Designing a minibinder against a VCBS repeat-containing protein

The target was a VCBS repeat-containing protein from an Acidobacteriota bacterium.

Target sequence: MSNDVTRILRKHFREKFPTVSNCTNPDENVAKPWPYLDEDIKIVKAYSSKTAWSVARVQLEEYRCDGPSDDAFVDQWFVSSPRLEVTFLDAGMWLVDAGDYDNDGRSELVFSIDRYNRGGYELFYGDFEKRVTFVFHYH

Starting binder sequence: DEEFLRKLFEKLFEIGEESGLPDVFNLIAIRFFAIIILAEAKGKDPKEKLQEALEALVKVLKEAKERGEDLKEVAKEFWKKEFGYPFKTLLERQ

Co-folded model of the target and the binder:
Amino acid sequence: MSNDVTRILRKHFREKFPTVSNCTNPDENVAKPWPYLDEDIKIVKAYSSKTAWSVARVQLEEYRCDGPSDDAFVDQWFVSSPRLEVTFLDAGMWLVDAGDYDNDGRSELVFSIDRYNRGGYELFYGDFEKRVTFVFHYH
Amino acid sequence: DEEFLRKLFEKLFEIGEESGLPDVFNLIAIRFFAIIILAEAKGKDPKEKLQEALEALVKVLKEAKERGEDLKEVAKEFWKKEFGYPFKTLLERQ
């Protein structure tokens, strides 16, 4: 993954999470404002098309407090273009499949989601500008 | 509509559970749902044609199971015949 893509993903991540709370001491259970560094932002490229798009998950790694964390510690999914345009897709989901499902020359992305103890899928299409969510009773 | 799609998914999920290959058939079901959703979004989809394809897949898999055939390969071959391109997962790309 190029340094330019990494820098732009970090920029978008910081714009979304300008302030984050965490614990700096193992004995602390109450979150305080935490000035995270660029190195604290974990970026994992999950998929790359040969010629067009890459998909990455971005998050802060270590929430050290007890209890609920800021959303910054949950997988944030971004797609980036060859021209370094970055679009946020959604959070709290897992990439399951990617491809040109209807053979129209454009790629689609499928993520699994878990919303309110229900399973489902989210399909991104139309150059990832459109989505459809399908939730089913799996549990 | 959503109930129609849910019924189709449940049939494939049941085949996956009964065959001991839930990961394979979950991926097939997801791909089938994506194609149905894309066709509906583009206004190109007669539900009957897609339902017929799913019902044919279920029948072919049940017959293949009775004959002890490799259900994964049967499903992949059905996919290529029906959609004109090979079934591939994310793990099979680049």
């Amino acid at each position: 993954m190029s340094n330019d893509v990494t820098r732009i993903l970090r920029k978008h991540f910081r714009e979304k999470f300008p302030t984050v709370s965490n614990c700096t001491n193992p004995d602390e259970n109450v979150a305080k404002p935490w000035p995270y560094l660029d190195e604290d932002i974990k970026i994992v490229k999950a998929y790359s098309s040969k010629t067009a798009w890459s998909v990455a998950r971005v998050q802060l790694e270590e929430y050290r407090c007890d209890g609920p964390s800021d959303d910054a510690f949950v997988d944030q999914w971004f797609v980036s273009s060859p021209r370094l345009e970055v679009t946020f897709l959604d959070a709290g989901m897992w990439l399951v499949d990617a491809g040109d499902y209807d053979n129209d020359g454009r790629s689609e992305l499928v993520f699994s989601i878990d919303r309110y103890n229900r399973g489902g899928y989210e399909l991104f299409y139309g150059d990832f500008e459109k989505r459809v969510t399908f939730v089913f009773h799996y549990h | 509509d959503e109930e129609f799609l849910r019924k189709l998914f449940e049939k494939l999920f049941e085949i996956g559970e009964e065959s001991g290959l839930p990961d394979v058939f979950n991926l097939i079901a997801i791909r089938f749902f994506a194609i149905i959703i894309l066709a509906e979004a583009k206004g190109k989809d007669p539900k009957e044609k897609l339902q017929e394809a799913l019902e044919a897949l279920v029948k072919v898999l049940k017959e293949a199971k009775e004959r002890g055939e490799d259900l994964k390969e049967v499903a992949k071959e059905f996919w290529k015949k029906e959609f004109g391109y090979p079934f591939k997962t994310l793990l099979e790309r680049q």

All structures and binding effects described here were computed, and confirming them would take experiments.

The first mutant, I30V/R31K/L38F/L90F, was predicted to bind worse than the starting design. On the binder's second helix, I30 had rested on target V96, V110 and Y121, R31 had formed a salt bridge with target D97, and L38 had nestled among target residues including Y101 and Y125. The mutant could not be placed reliably, leaving the responsible edit unknown. The starting design remained the current lead.

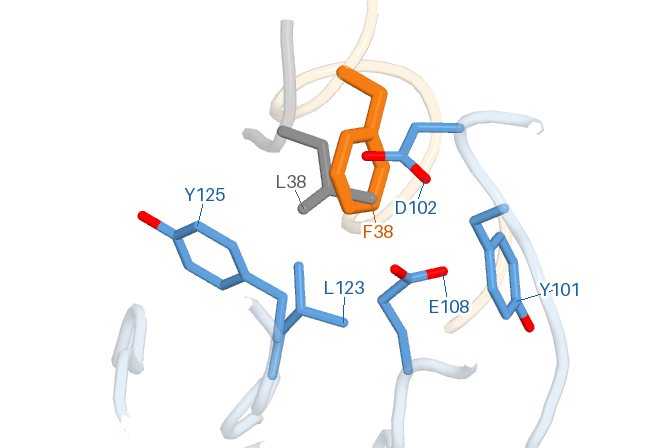
L38F, with the old side chain in gray, the new one in orange, and target Y101, D102, E108, L123 and Y125 in blue. The close-ups each come from a single predicted structure, whose polar contacts are dashed; the text counts only contacts that most of the models share.

With L5I/I30W/Q94S, computed binding went down. Binder L5 had lain against target F134, while Q94 had only grazed the surface. Tryptophan may have been too bulky for the space I30 occupied, but no dependable model of the complex emerged to support that idea.

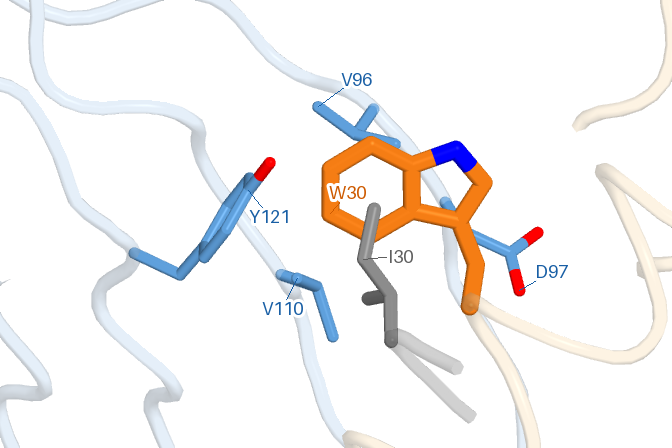
I30W beside target V96, D97, V110 and Y121.

E10N/F33W was predicted to strengthen binding greatly. On the second helix, F33 had contacted target F134, whereas W33 spread across target Y121, E122, L123, V132 and F134. The larger ring plausibly covered this mostly hydrophobic strand surface more fully. Binder R6 also gained a hydrogen bond to the backbone of target V135, while L38 lost target L123. Position 10 had no stable contact either way, making tryptophan the likelier contributor, though it was not tested alone. This mutant became the current lead.

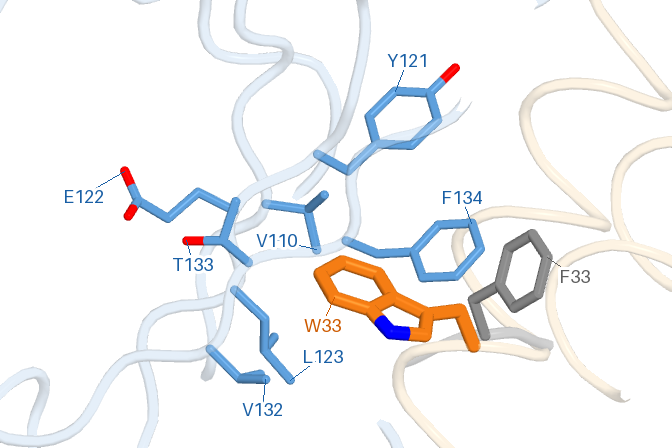
F33W with target Y121, E122, L123, V132 and F134.

R6Q/L90A/Q94W raised computed binding. On the first helix, Q6 kept the backbone hydrogen bond to target V135, added one to H137, and lay against F134, F136 and H137. A glutamine amide can both donate and accept hydrogen bonds, which may suit such exposed backbone. In the binder's terminal loop, A90 gave up leucine's contacts with target L95 and D97, and residue 94 moved from target W77 and W94 to Y47. All three edits were carried forward.

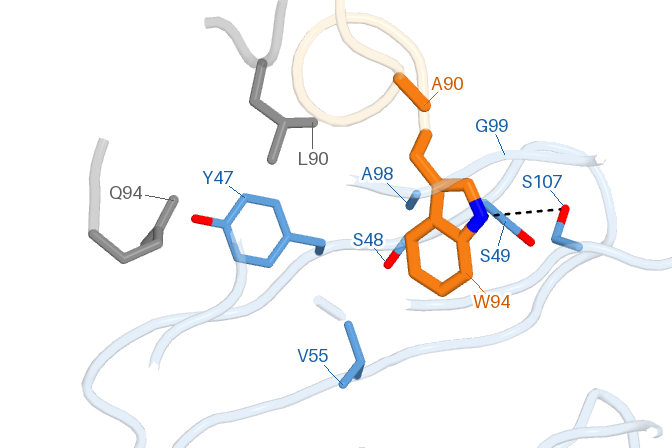
Q94W and L90A near target Y47, A98 and G99, with the old binder laid onto the new pose.

L27Y/A41S/F83M was predicted to bind worse than the current lead. Binder Y27 leaned on target D97 as leucine had, S41 only brushed target Y125, and position 83, on the fourth helix, still had no lasting contact. These small differences did not explain the decline.

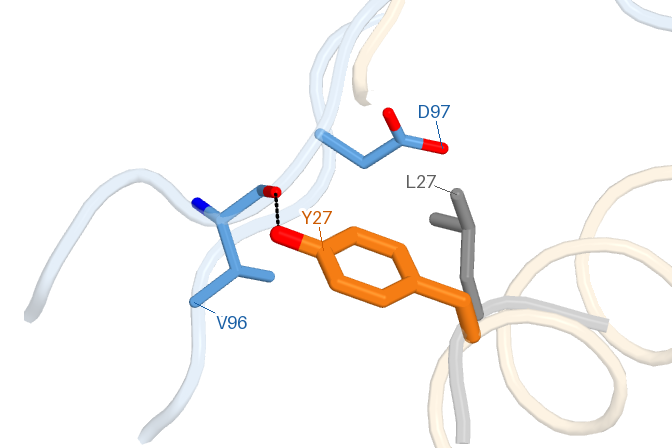
L27Y next to target V96 and D97.

For R31F/A34F/Y85S, computed binding fell sharply. Phenylalanine could not replace the salt bridge from binder R31 to target D97. Binder A34 had sat against target Y101 and L123, where a large ring might not fit. Both explanations were tentative, since the mutant had no reliable bound arrangement.

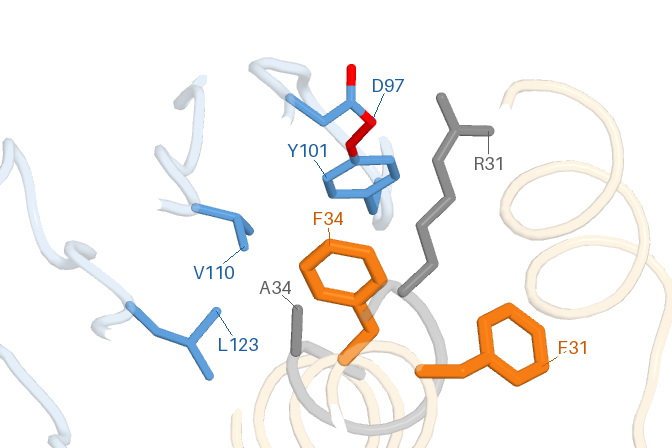
A34F and R31F with target D97, Y101, V110 and L123.

L5I/F13Y/F83N was predicted to weaken binding. Binder I5 still met target F134, while residue 13 on the same helix traded target F136 for Y138. N83 made no steady contact. Losing the pairing of two phenylalanines may have cost something, but new hydrogen bonds appeared elsewhere, and the cause stayed unclear.

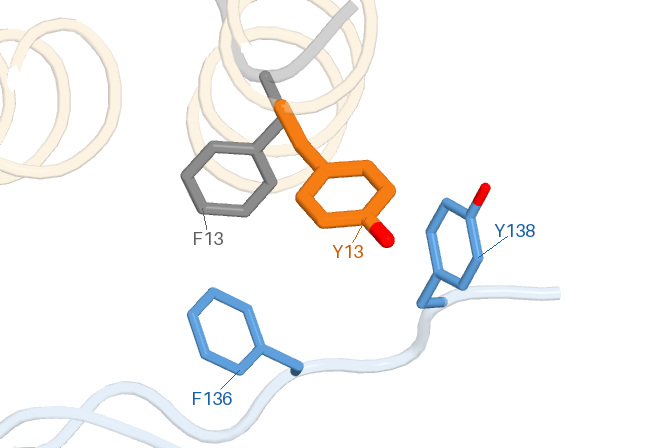
F13Y alongside target F136 and Y138.

E2Q/E82V/L91G/W94Q lowered computed binding. Binder Q2 lost the hydrogen bond to target H137, G91 lost leucine's contacts with target Y47, L95, V96 and D97, and Q94 let go of target Y47. The binder shifted, and Q6 lost its bond to the target V135 backbone. Stripping two hydrophobic side chains from the terminal loop may have loosened an anchor.

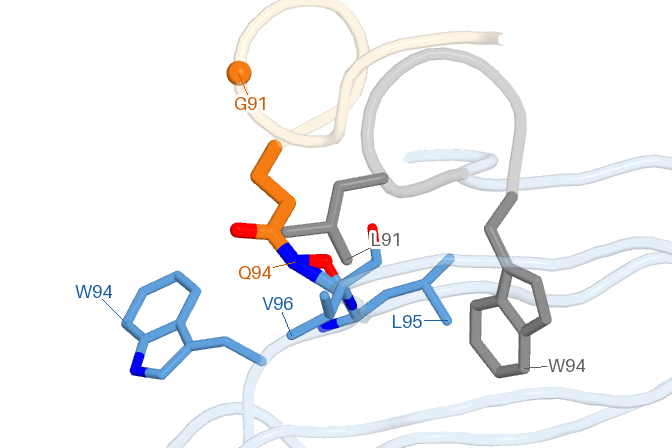
W94Q and L91G near target W94, L95 and V96, with the old binder superimposed on the new pose.

The W33Y/K42R/Y85M mutant was predicted to bind worse. Binder Y33 stayed on much of the same patch and hydrogen-bonded to the backbone of target V132, but no longer packed against that residue or E122. R42 preserved the salt bridges to target D102 and D104, and M85 settled on target Y101. One reading is that a new hydrogen bond could not repay the loss of tryptophan's broad face.

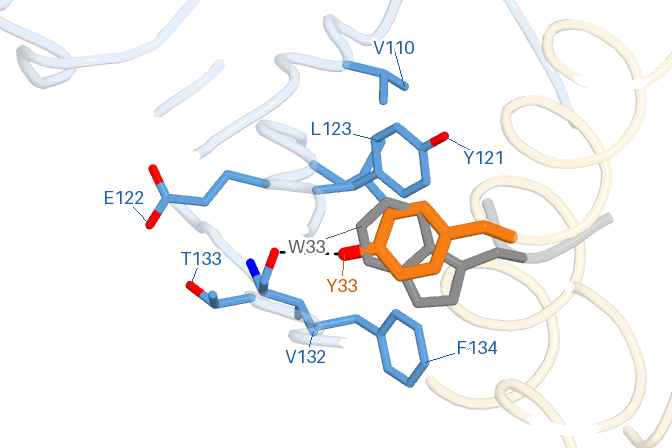
W33Y among target V110, Y121, E122, L123, V132 and F134.

A34L/F83E/L91T was predicted to weaken binding substantially. Binder L34 kept target Y101 but exchanged L123 for V110 and F134, while T91 left leucine's patch and merely skimmed target S48. The binder moved, pulling L5 and Q6 off target F134. Extra bulk at position 34 may have displaced the helix, although the loop edit could also have contributed.

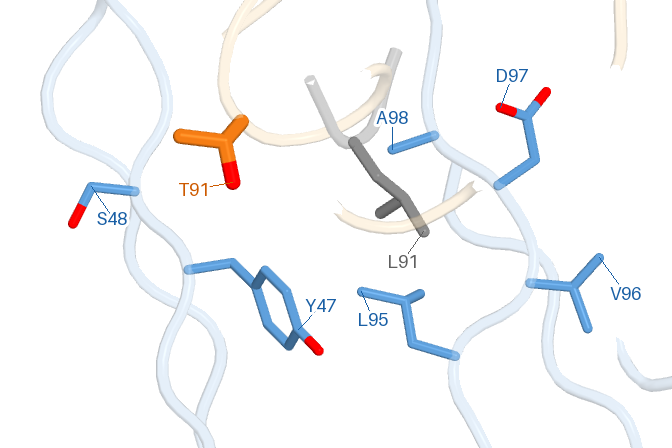
L91T with target Y47, S48, L95, V96 and D97.

Computed binding went down with I30L/L54A. Binder L30 retained target Y121 but lost V110, and both Q6 and F13 came away from target F136. Position 54, on the third helix, had no stable target contact, so any effect of shrinking it probably came through the binder's own packing. The two effects could not be separated.

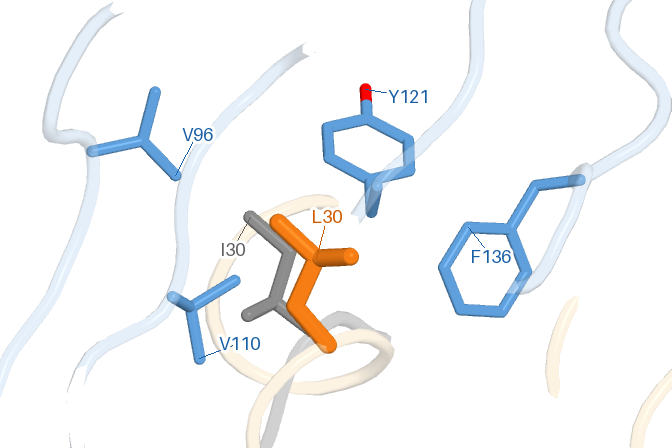
I30L near target V96, V110, Y121 and F136.

F83N/Y85Q was predicted to bind less well. Binder N83 gained a hydrogen bond to the backbone of target A98, and Q85 lost tyrosine's light touch on target Y101. The binder adopted a different pose, so the new bond belonged to a rearranged interface and was not simply added to the old one.

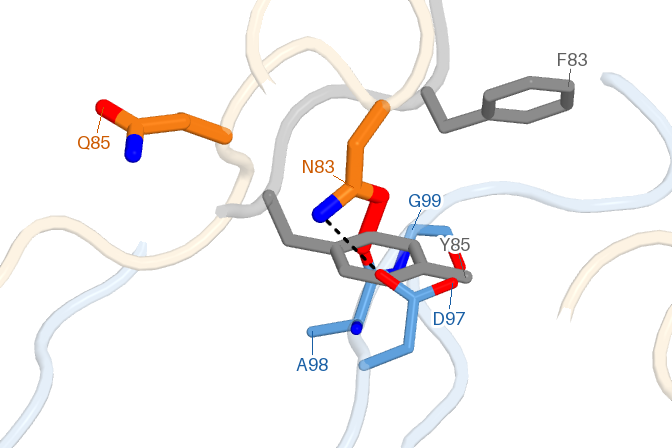
Y85Q and F83N by target D97, A98 and G99, with the old binder overlaid on the new pose.

L27N/W33V/T89I brought a large drop in computed binding. Binder L27 and, more faintly, T89 had touched target D97. Valine is far too small to span the surface W33 had covered, making that edit the leading suspect, though no trustworthy pose was available to check.

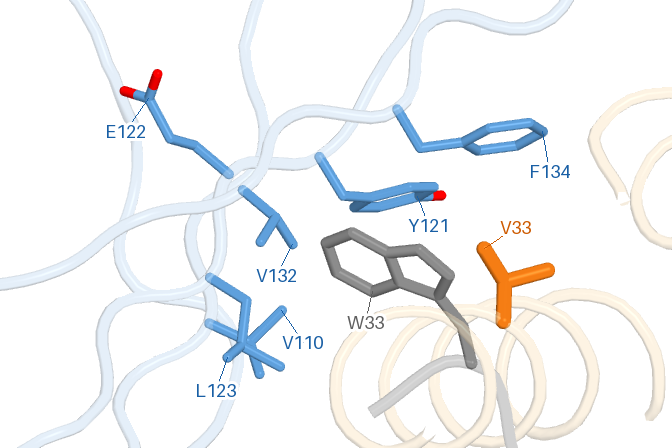
W33V facing target Y121, E122, L123, V132 and F134.

I30L/A41E/L71A/E73K was predicted to bind better. Where alanine had made no steady contact, binder E41 lay against target Y125, hydrogen-bonded to it and formed a salt bridge with target K130. L30 kept target V110 and Y121, and positions 71 and 73 stayed out of the interface. Since I30L had also appeared in a mutant that fared worse, the glutamate's reach and charge offered the likeliest explanation, without proving it. With all four edits, this became the current lead.

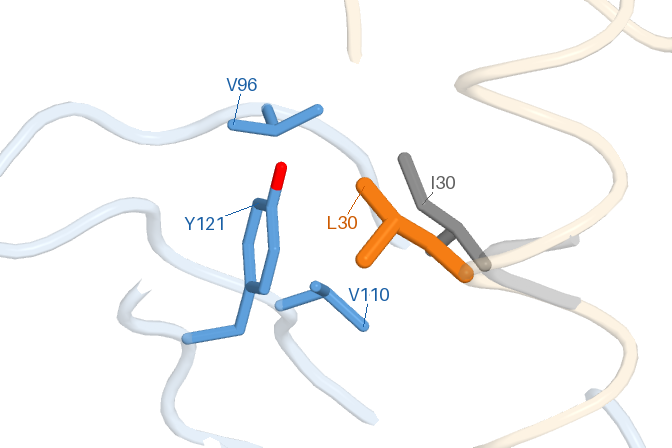
I30L beside target V96, V110 and Y121.

With L30F/E41L/E92M, computed binding went down steeply. Binder L41 still touched target Y125 but could neither hydrogen-bond to it nor pair with target K130. F30 reached further, to target V96 and D97, while binder R31 and I35 lost target Y101. M92 remained peripheral. Lost polar bonds, crowding at position 30, or both could have been responsible.

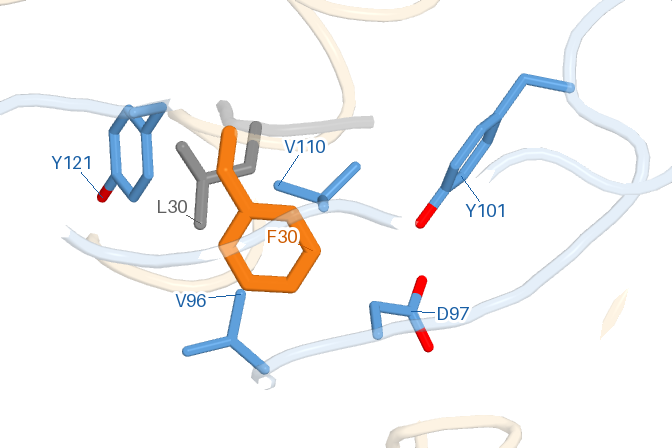
L30F with target V96, D97, Y101, V110 and Y121.

L30M/E41I/Y85R/A90K was predicted to bind much worse. Binder I41 kept contact with target Y125 but lost glutamate's polar bonds, and K90 lost target A98. M30 added target D97, and R85 bonded to the target D100 backbone, apparently without compensating. This again suggested that hydrophobic contact alone was not enough at position 41, although position 30 had changed both times.

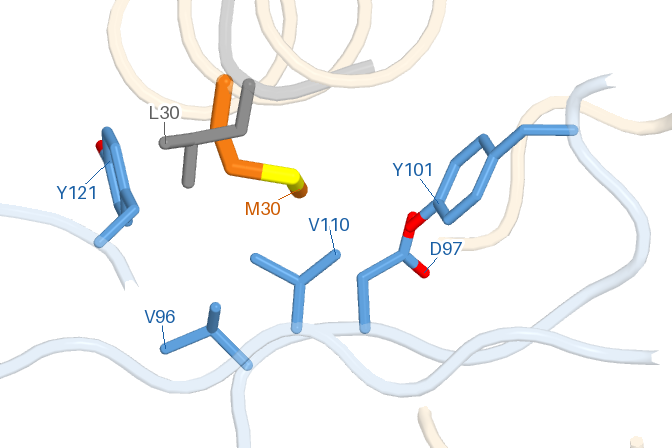
L30M amid target V96, D97, Y101, V110 and Y121.

E14D/F87K/L91G reduced computed binding. Binder D14 gained a hydrogen bond to target Y138, K87 made no lasting contact, and G91 kept only a faint touch on target Y47. As the pose shifted, binder N10 found new backbone bonds, but Q6 lost its packing against target F136 and H137, and F9 left target Y121. The new bonds may have been worth less than the packing they replaced.

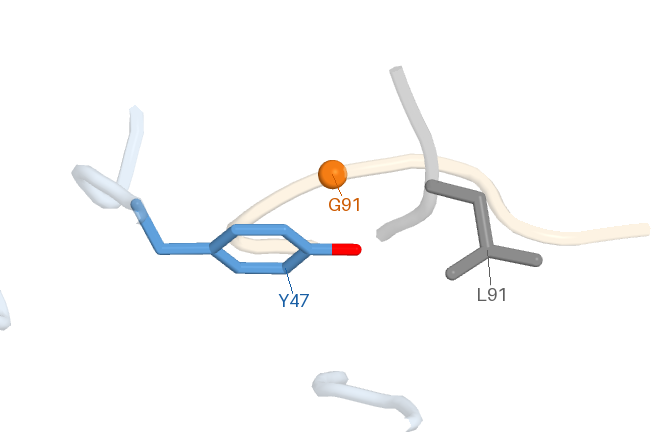
L91G near target Y47, with the old binder placed onto the new pose.

W33F/Y85E/L91G was predicted to weaken binding greatly. Binder F33 touched target F134 and F136, abandoning the rest of tryptophan's patch. E85 formed a salt bridge with target K50 and G91 made little contact, while the binder slid and L5 and Q6 lost target F134. The result fitted the idea that W33 helped hold the helices in position.

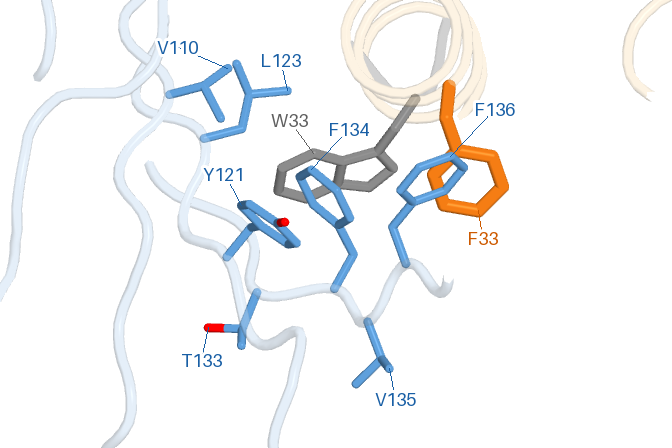
W33F with target Y121, L123, F134 and F136.

The best design overall was therefore the lead that combined E10N/F33W, R6Q/L90A/Q94W and I30L/A41E/L71A/E73K. It was predicted to bind far better than the starting design, and its interface was modelled with confidence.

Final binder sequence: DEEFLQKLFNKLFEIGEESGLPDVFNLIALRFWAIIILAEEKGKDPKEKLQEALEALVKVLKEAKERGEDAKKVAKEFWKKEFGYPFKTALERW

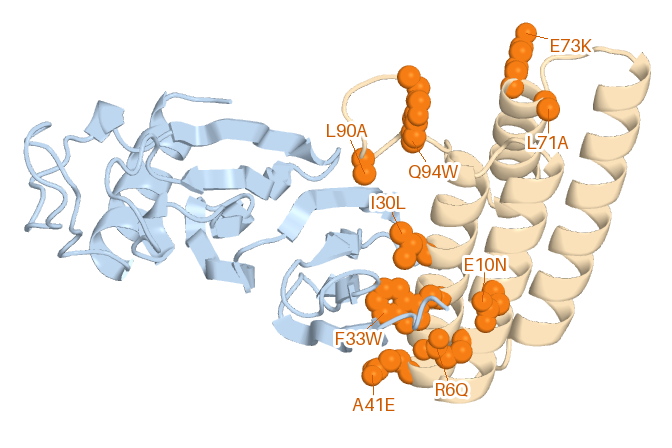
The whole final complex, with the target in pale blue, the binder in pale orange and side chains that differ from the start as orange spheres.

Against this target, the predictions favored a helix laid over the hydrophobic face of the strands, with matching charges alongside. Binder position 33 did best as tryptophan, covering target Y121, L123, V132 and F134. Around it sat a small A34, leucine or isoleucine at 30, and aliphatic I35, I37 and L38. Binder R31 paired with target D97, K42 with target D102 and D104, and E41 with target K130 and Y125. On the first helix, the favored design used Q6 to bond to the target backbone at V135 and H137, with hydrophobic L5, F9 and F13 over target F134 and F136.

The predictions disfavored mutants with a smaller residue at binder position 33, a bulkier one at 34, an aromatic at 30, a hydrophobic replacement for E41, or substitutions for F83, Y85 or L91. Because edits always came in groups, each preference remained an inference. Across the mutants, an added hydrogen bond or salt bridge did not raise computed binding when the binder also slipped from its established pose.